# A minibinder against a bacterial polyketide cyclase family protein

The starting design was a 69-residue minibinder with an N-terminal loop and three helices. It lay against its target, a bacterial protein of the polyketide cyclase / dehydrase and lipid transport family, mainly through that loop and the first helix. All structures and binding outcomes described here were computed, and none was measured in an assay.

Target sequence: MRSRHVSVWIEAPPDAVYVFASDPGEWPRWAAGLAQGGLRLTAEGWIADSPMGIVRVSFTPANTHGVLDHVVELPSGERVYNPLRVVPAGENESRCEVVFTVRQRAGMTDEQFDADVAAVEADLERLRALLER

Starting binder sequence: MKTKSFFKPGREELYLAYWVKQAVEEDLDASDEEIVERVQELFEENGLKGYSDEEILEQVREYREELAR

Structure prediction before any mutation:
């Protein structure tokens, strides 16, 4: 199983970046792959439509460590863990780095994996653009 | 591990709104009292001046009304 750590620097304070990126209601504005059809809060938690069917998304509870890791449960019952972090720039509180780890799942071709990496790169650029306004 | 929180004094109104929303969304079946307790824990964990239970409760009820619309 391969993984690729994709990142972007954002010229905004880490607390502001974390608060925005932790809001699933705002994800359609930047996270096109998961949220193109919208994330909906239901009695069963957050759900989204995908080409694979309805998926369930479980987010890490609110925390002080910049952790935005989330689990996508596919219709098959397979659970895909997606690391996502807001990383401080040390003492410089005017900027931070956002890191997403893309993983190649079983049965995913190298071409599909590369496409996912590129899609995440584009998502993170959209996130940066929204936060640097 | 003890790490420095990047939630800092001076933005508590933002954090109140954020943590109320997050705590409610994390468990839609939680009681208002359970949500208030969770939000108080988040303020305490970050070393921030918190809000009274009644102030937090008001925000919880407001957000739950918003979700019901």
């Amino acid at each position: 199983m391969r993984s690729r750590h994709v990142s972007v620097w954002i010229e905004a304070p880490p607390d502001a970046v974390y608060v925005f990126a932790s809001d699933p209601g705002e994800w359609p504005r930047w996270a096109a792959g998961l949220a193109q059809g919208g994330l909906r809060l239901t009695a069963e938690g957050w759900i989204a439509d995908s080409p694979m069917g309805i998926v369930r998304v479980s987010f890490t509870p609110a925390n002080t460590h910049g952790v935005l890791d989330h689990v996508v449960e596919l219709p098959s019952g397979e659970r895909v863990y997606n690391p996502l972090r807001v990383v401080p720039a040390g003492e410089n509180e005017s900027r931070c780095e956002v890191v997403f780890t893309v993983r190649q799942r079983a049965g995913m071709t190298d071409e599909q994996f590369d496409a996912d990496v590129a899609a995440v790169e584009a998502d993170l650029e959209r996130l940066r653009a929204l936060l640097e306004r | 591990m003890k790490t420095k929180s990047f939630f800092k004094p001076g933005r508590e109104e933002l954090y109140l709104a954020y943590w109320v929303k997050q705590a409610v969304e994390e468990d839609l079946d939680a009681s208002d009292e359970e949500i208030v307790e969770r939000v108080q824990e988040l303020f305490e964990e970050n070393g921030l001046k918190g809000y009274s239970d009644e102030e937090i409760l008001e925000q919880v009820r407001e957000y739950r009304e918003e979700l019901a619309r």

The site comprised a target helix bearing Asp15, Tyr18, Val19 and Ser22, a loop from Pro61 to Gly66, and a patch around Leu41 and Trp46. The binder's Phe6 and Phe7 bridged the target's helix and loop, while its Leu14, Tyr15 and Tyr18 lay along the target helix. Binder Lys8, Arg11 and Lys21 formed salt bridges with target Glu93, Asp15 and Asp23, respectively.

Each variant was made from the running best, initially the starting design, and compared with it.

## Beside the target's aspartates

Computationally, the binder with Glu25 changed to Asp bound less favorably than the running best. In the first helix, Glu25 had rested against target Leu41 and Trp46, with its negative charge near that of target Asp23. The variant could not be placed reliably on the target. Aspartate keeps the charge on a shorter chain, so it may have retained the repulsion while offering less nonpolar surface.

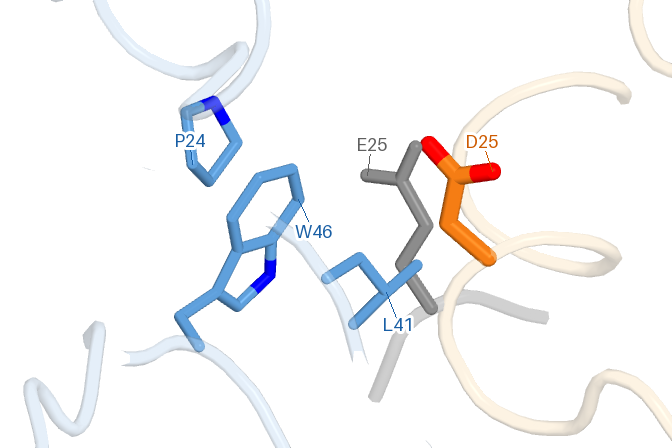
Binder Glu25 to Asp near target Pro24, Leu41 and Trp46, with the old side chain in gray, the new one in orange and target residues in blue. Throughout, dashed lines are the polar contacts of just the one model drawn; the text follows the consensus of the predictions, so the two can differ.

The Arg11 to Leu variant was predicted to associate far less readily than the running best. Arg11 had reached from the binder's N-terminal loop to pair with target Asp15. No trustworthy bound arrangement emerged, but leucine cannot form a salt bridge, and that loss probably contributed.

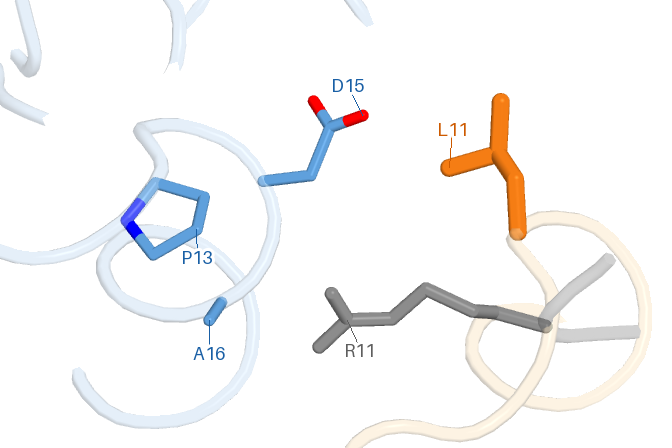
Binder Arg11 to Leu beside target Pro13, Asp15 and Ala16.

## Between the target's helix and loop

The computed outcome of changing Leu42 to Ile was a large loss of binding. Leu42, in the binder's second helix, had touched target Ala62, and the variant's position on the target was uncertain. Both side chains are hydrophobic and equal in size, but isoleucine branches closer to the backbone, which may have disturbed the helix or its packing.

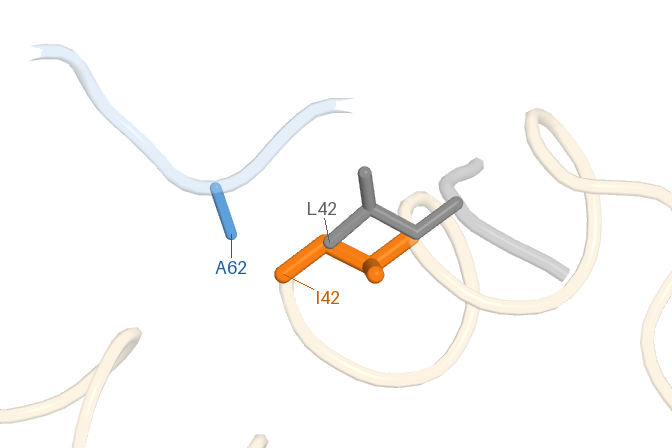
Binder Leu42 to Ile next to target Ala62.

Predicted affinity for the Gln22 to Arg variant fell sharply. From the binder's first helix, Gln22 had made a hydrogen bond to the backbone of target Ser22. The new contacts could not be established, though a longer, charged side chain plausibly fitted poorly so close to the target's main chain.

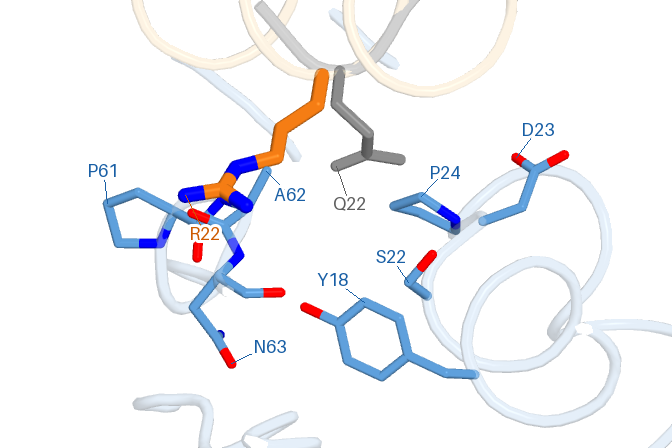
The Gln22 to Arg variant laid onto the earlier design's pose, among target residues including Ser22, Asp23, Pro61 and Ala62.

When Phe7 to Gln was modeled, the complex was strongly destabilized. The ring of this binder loop residue had lain against target Tyr18 and Thr64, and without it the binder had no well-defined placement. A polar amide was probably a poor replacement for that hydrophobic surface. The starting design remained the running best.

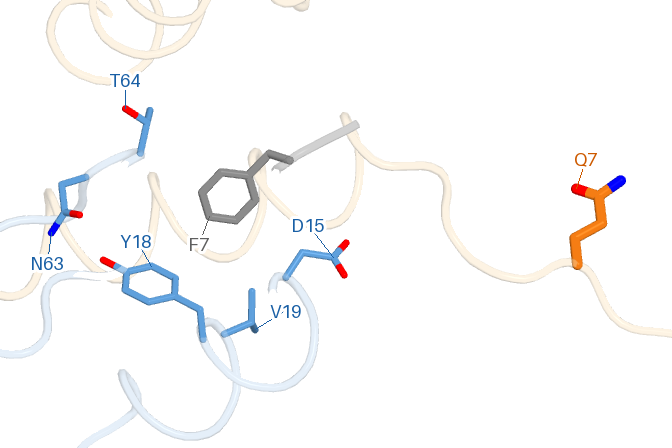
The Phe7 to Gln variant superimposed on the earlier design's pose, near target Asp15, Tyr18, Val19, Asn63 and Thr64.

## Along the binder's first helix

With Glu25 to Ala and Glu45 to Asp together, predicted binding improved. Binder Ala25 only grazed target Leu41 and gave up the Trp46 contact, but it placed no negative charge beside target Asp23. Position 45, in the binder's second helix, made no lasting target contact with either side chain.

Elsewhere, binder Phe6 gained contact with target Thr64, and binder Leu14 with target Ala16. The binder's Tyr18 left target Ser22 and hydrogen-bonded to the target's own Tyr18. Relief of charge repulsion would fit both this result and the earlier one with Asp25, although neither change was tested alone. Both were carried forward in the new running best.

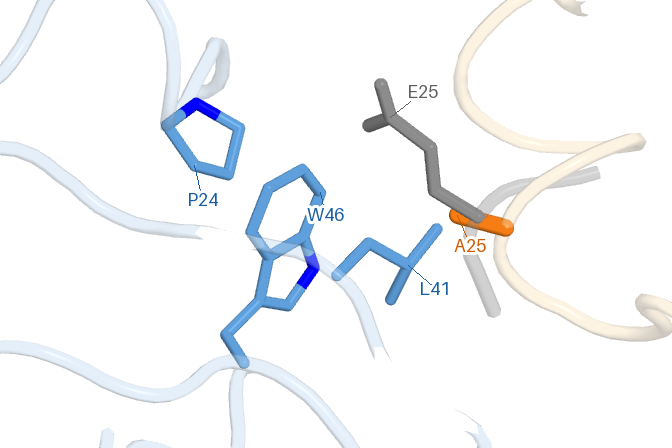
Binder Glu25 to Ala near target Pro24, Leu41 and Trp46.

Computationally, the Gln22 to Leu variant bound far less favorably than the running best. In that design, binder Gln22 lay against target Ala62. Leucine did the same, and binder Ala25 even settled more firmly against target Leu41, so the contacts did not explain the loss.

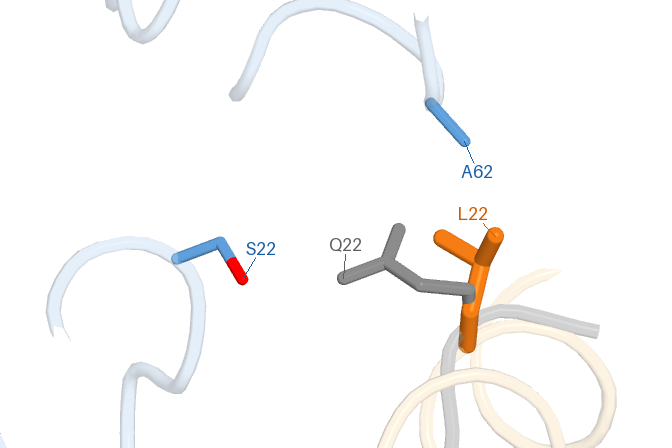
Binder Gln22 to Leu beside target Ser22 and Ala62.

The variant combining Leu14 to Trp with Glu26 to Met was predicted to associate much less readily. Within the binder's first helix, Leu14 had fitted against target Ala16 and Val19, whereas Glu26 had no persistent target partner in the running best. The modeling gave no dependable complex. Tryptophan's bulky ring may have crowded the target helix, but its effect could not be separated from that of the methionine.

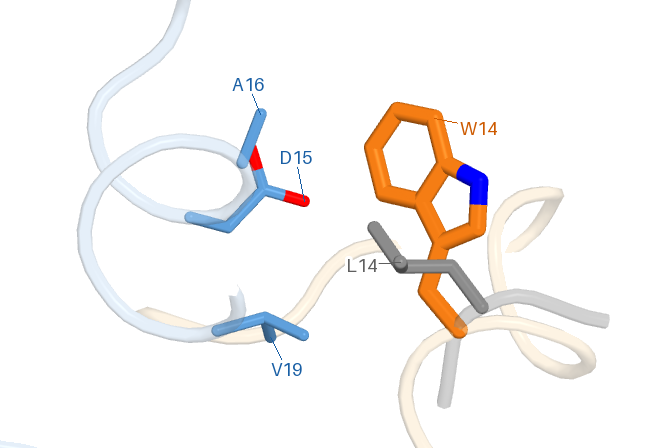
Binder Leu14 to Trp facing target Asp15, Ala16 and Val19.

## The binder's N-terminal loop and third helix

The computed outcome of changing Arg11 to Lys was a large loss of binding. Binder Arg11 had both paired with target Asp15 and leaned on target Pro13. Lysine kept the salt bridge but lay against Asp15 in place of Pro13, while binder Phe6 picked up a contact with target Pro88. Taken with the leucine variant, this suggested that positive charge alone was insufficient, and that arginine's reach or flat guanidinium group also mattered.

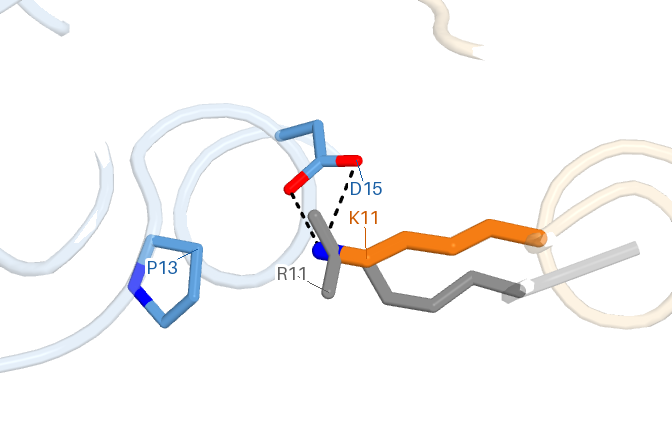
Binder Arg11 to Lys beside target Pro13 and Asp15.

For the variant carrying Phe6 to Leu and Phe7 to Ala, predicted affinity dropped steeply. Binder Phe6 had nestled among target Pro14, Asp15, Tyr18, Thr64 and Gly66, with its neighbor Phe7 also covering Tyr18 and Thr64. The variant's binding geometry was unresolved. Shrinking both side chains probably removed too much hydrophobic surface, though the share of each change was unknown.

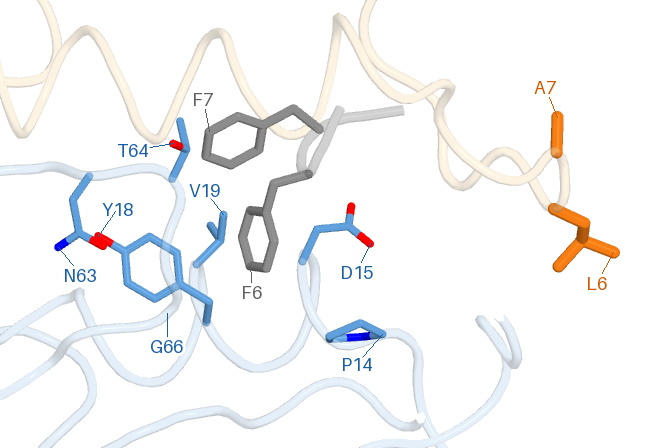
The Phe6 to Leu and Phe7 to Ala variant laid onto the earlier design's pose, with target residues including Pro14, Asp15, Tyr18, Thr64 and Gly66.

When Lys4 to Thr was modeled, the complex was essentially unaffected. In the binder's loop, Lys4 had only brushed target Glu91 and Glu93, and threonine still brushed Glu91. The lysine had formed no salt bridge with either, so its charge apparently contributed little. The running best kept Lys4.

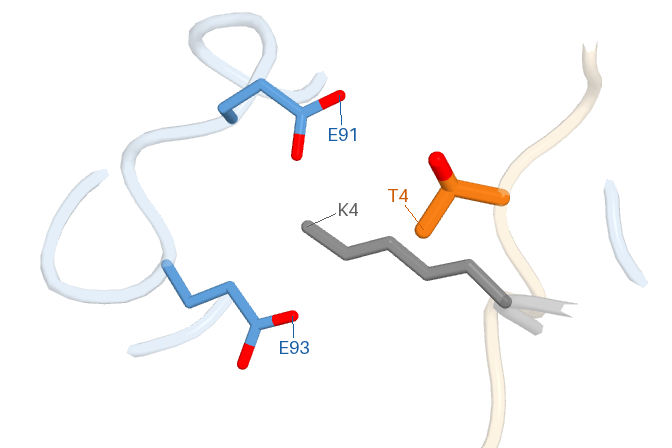
Binder Lys4 to Thr near target Glu91 and Glu93.

With Leu67 changed to Glu, predicted binding weakened greatly. Leu67, in the binder's third helix, had made a hydrophobic contact with target Leu41. No reliable placement was found for the variant, but a carboxylate is costly to strip of water and would be expected to suit that nonpolar partner poorly.

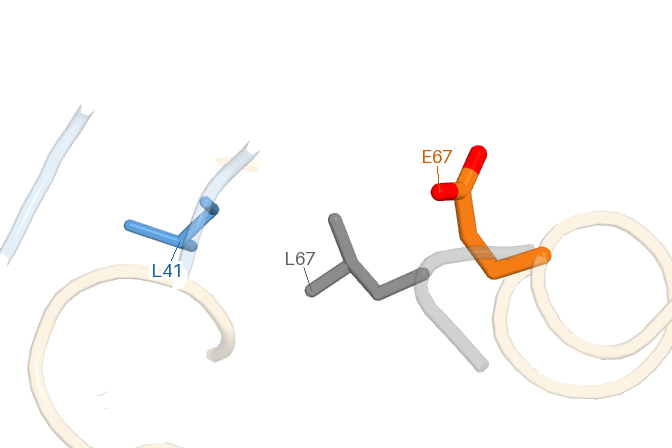
Binder Leu67 to Glu next to target Leu41.

Computationally, the binder with Phe6 changed to Arg bound far less favorably than the running best. The Phe6 ring had joined target Pro14, Asp15 and Tyr18 on one side to Thr64 and Gly66 on the other, and where the arginine would sit was unclear. Any attraction to target Asp15 apparently failed to make up for the lost ring packing.

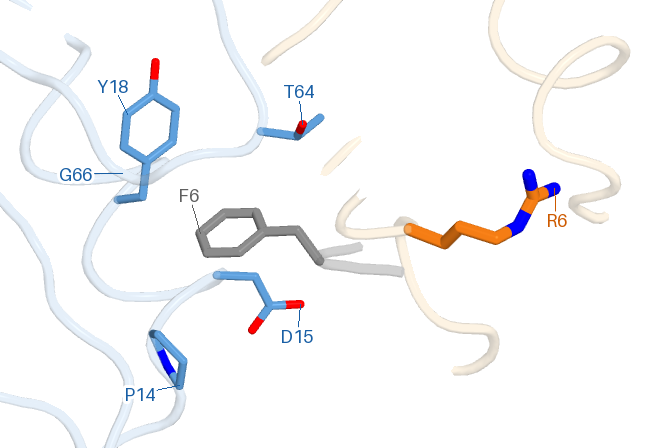
Binder Phe6 to Arg among target Pro14, Asp15, Tyr18, Thr64 and Gly66.

## Around target Tyr18, Ala62 and Thr64

The Phe7 to Leu variant was predicted to associate more readily than the running best. Binder Leu7 kept the contact with target Thr64 and gave up the one with target Tyr18. Next to it, binder Phe6 gained a backbone-to-backbone hydrogen bond with Thr64. Binder Tyr18 also bonded to the backbone of target Asn63, and binder Leu14 reached target Asp15, while binder Phe6 and Arg11 lost touch with target Pro14 and Pro13, respectively.

A smaller hydrophobic side chain may have let the two loops draw together, while preserving packing that glutamine or alanine would supply poorly. Leu7 joined the running best.

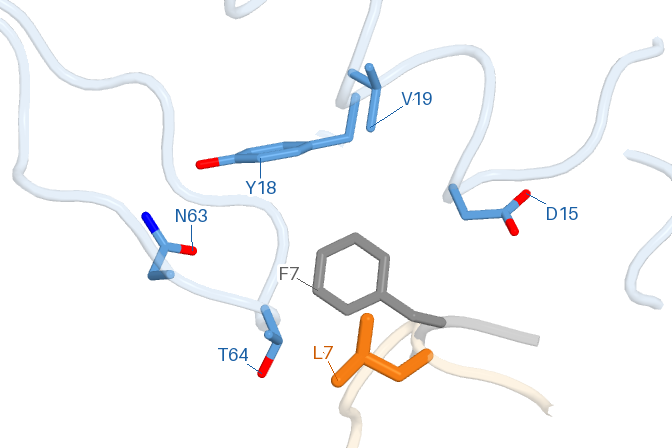
Binder Phe7 to Leu near target Asp15, Tyr18, Val19, Asn63 and Thr64.

The computed outcome of changing binder Tyr18 to Leu was a gain in binding. From the first helix, leucine kept the packing against target Tyr18, Val19 and Ala62, but lost the hydrogen bonds to target Tyr18 and the Asn63 backbone. One turn along, binder Gln22 gained contact with target Pro61 and a hydrogen bond to the Ala62 backbone. The tyrosine hydroxyl thus seemed dispensable, and a more compact residue may have let the helix sit closer to the target loop. Leu18 was carried forward.

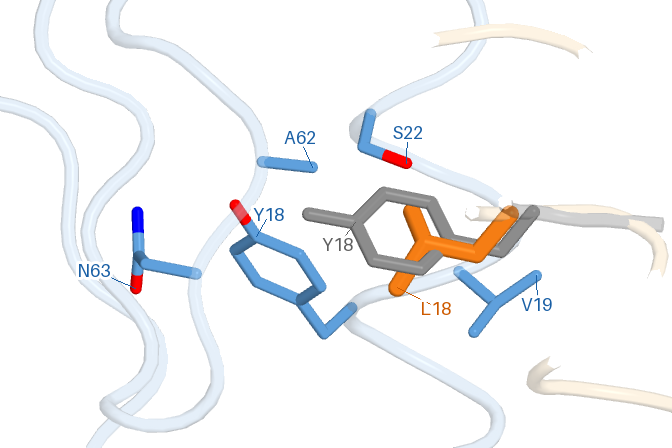
Binder Tyr18 to Leu among target Tyr18, Val19, Ser22, Ala62 and Asn63.

Predicted affinity for the Gln22 to Ile variant went down sharply. Binder Gln22 had rested against target Pro61 and Ala62 and bonded to the Ala62 backbone, which an isoleucine side chain cannot do. The variant had no convincing bound arrangement. Losing that bond may have contributed, but leucine had also fared badly when there was no such bond to lose, so glutamine's shape or neutral polarity probably mattered more generally. Gln22 was retained.

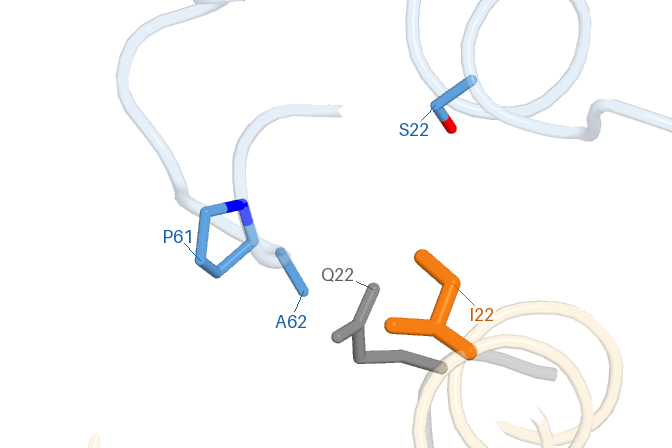
Binder Gln22 to Ile beside target Ser22, Pro61 and Ala62.

## The interface as a whole

The best design overall carried Phe7 to Leu, Tyr18 to Leu, Glu25 to Ala and Glu45 to Asp, and it was predicted to bind far better than the starting design.

Final binder sequence: MKTKSFLKPGREELYLALWVKQAVAEDLDASDEEIVERVQELFEDNGLKGYSDEEILEQVREYREELAR

Its interface was modeled with confidence. Binder residues Thr3 to Leu7 ran along target Asn63 to His65, and the first helix spanned the target's helix and loop. Binder Leu28 and Leu67 both met target Leu41.

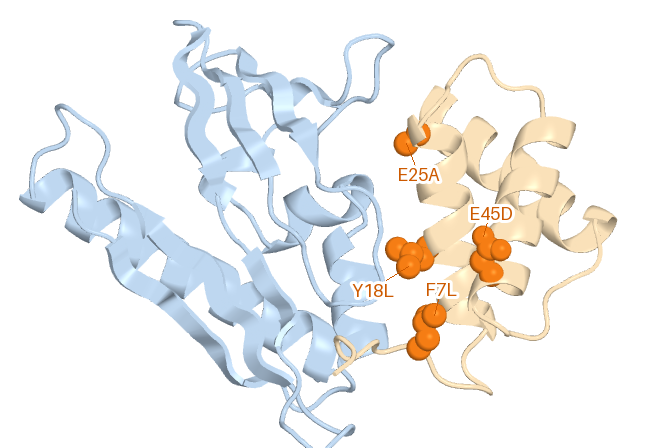
The whole final complex, with the target in pale blue, the binder in pale orange and the side chains that differ from the start as orange spheres.

The predictions favored a binder that covered the target's helix and neighboring loop with hydrophobic side chains of particular sizes: phenylalanine at position 6, and leucine in preference to an aromatic ring at 7 and 18. They also favored keeping leucine at binder positions 42 and 67, and probably at 14, which was changed only as part of a pair.

The preferred polar residues were equally specific, with binder Arg11 facing target Asp15 and binder Gln22 beside target Pro61 and Ala62. Binder Lys8, Tyr15 and Lys21 supplied further polar contacts but were never varied. At binder position 25, near target Asp23, a small neutral residue appeared preferable, although that evidence also came from a paired change. Position 4 accepted either lysine or threonine.

The predictions argued against polar or charged replacements at binder positions 6, 7 and 67, aspartate at 25, and exchanging Gln22 for a charged or aliphatic residue. They also warned against assuming that similar side chains are interchangeable, since lysine at 11 and isoleucine at 42 each carried a large computed cost.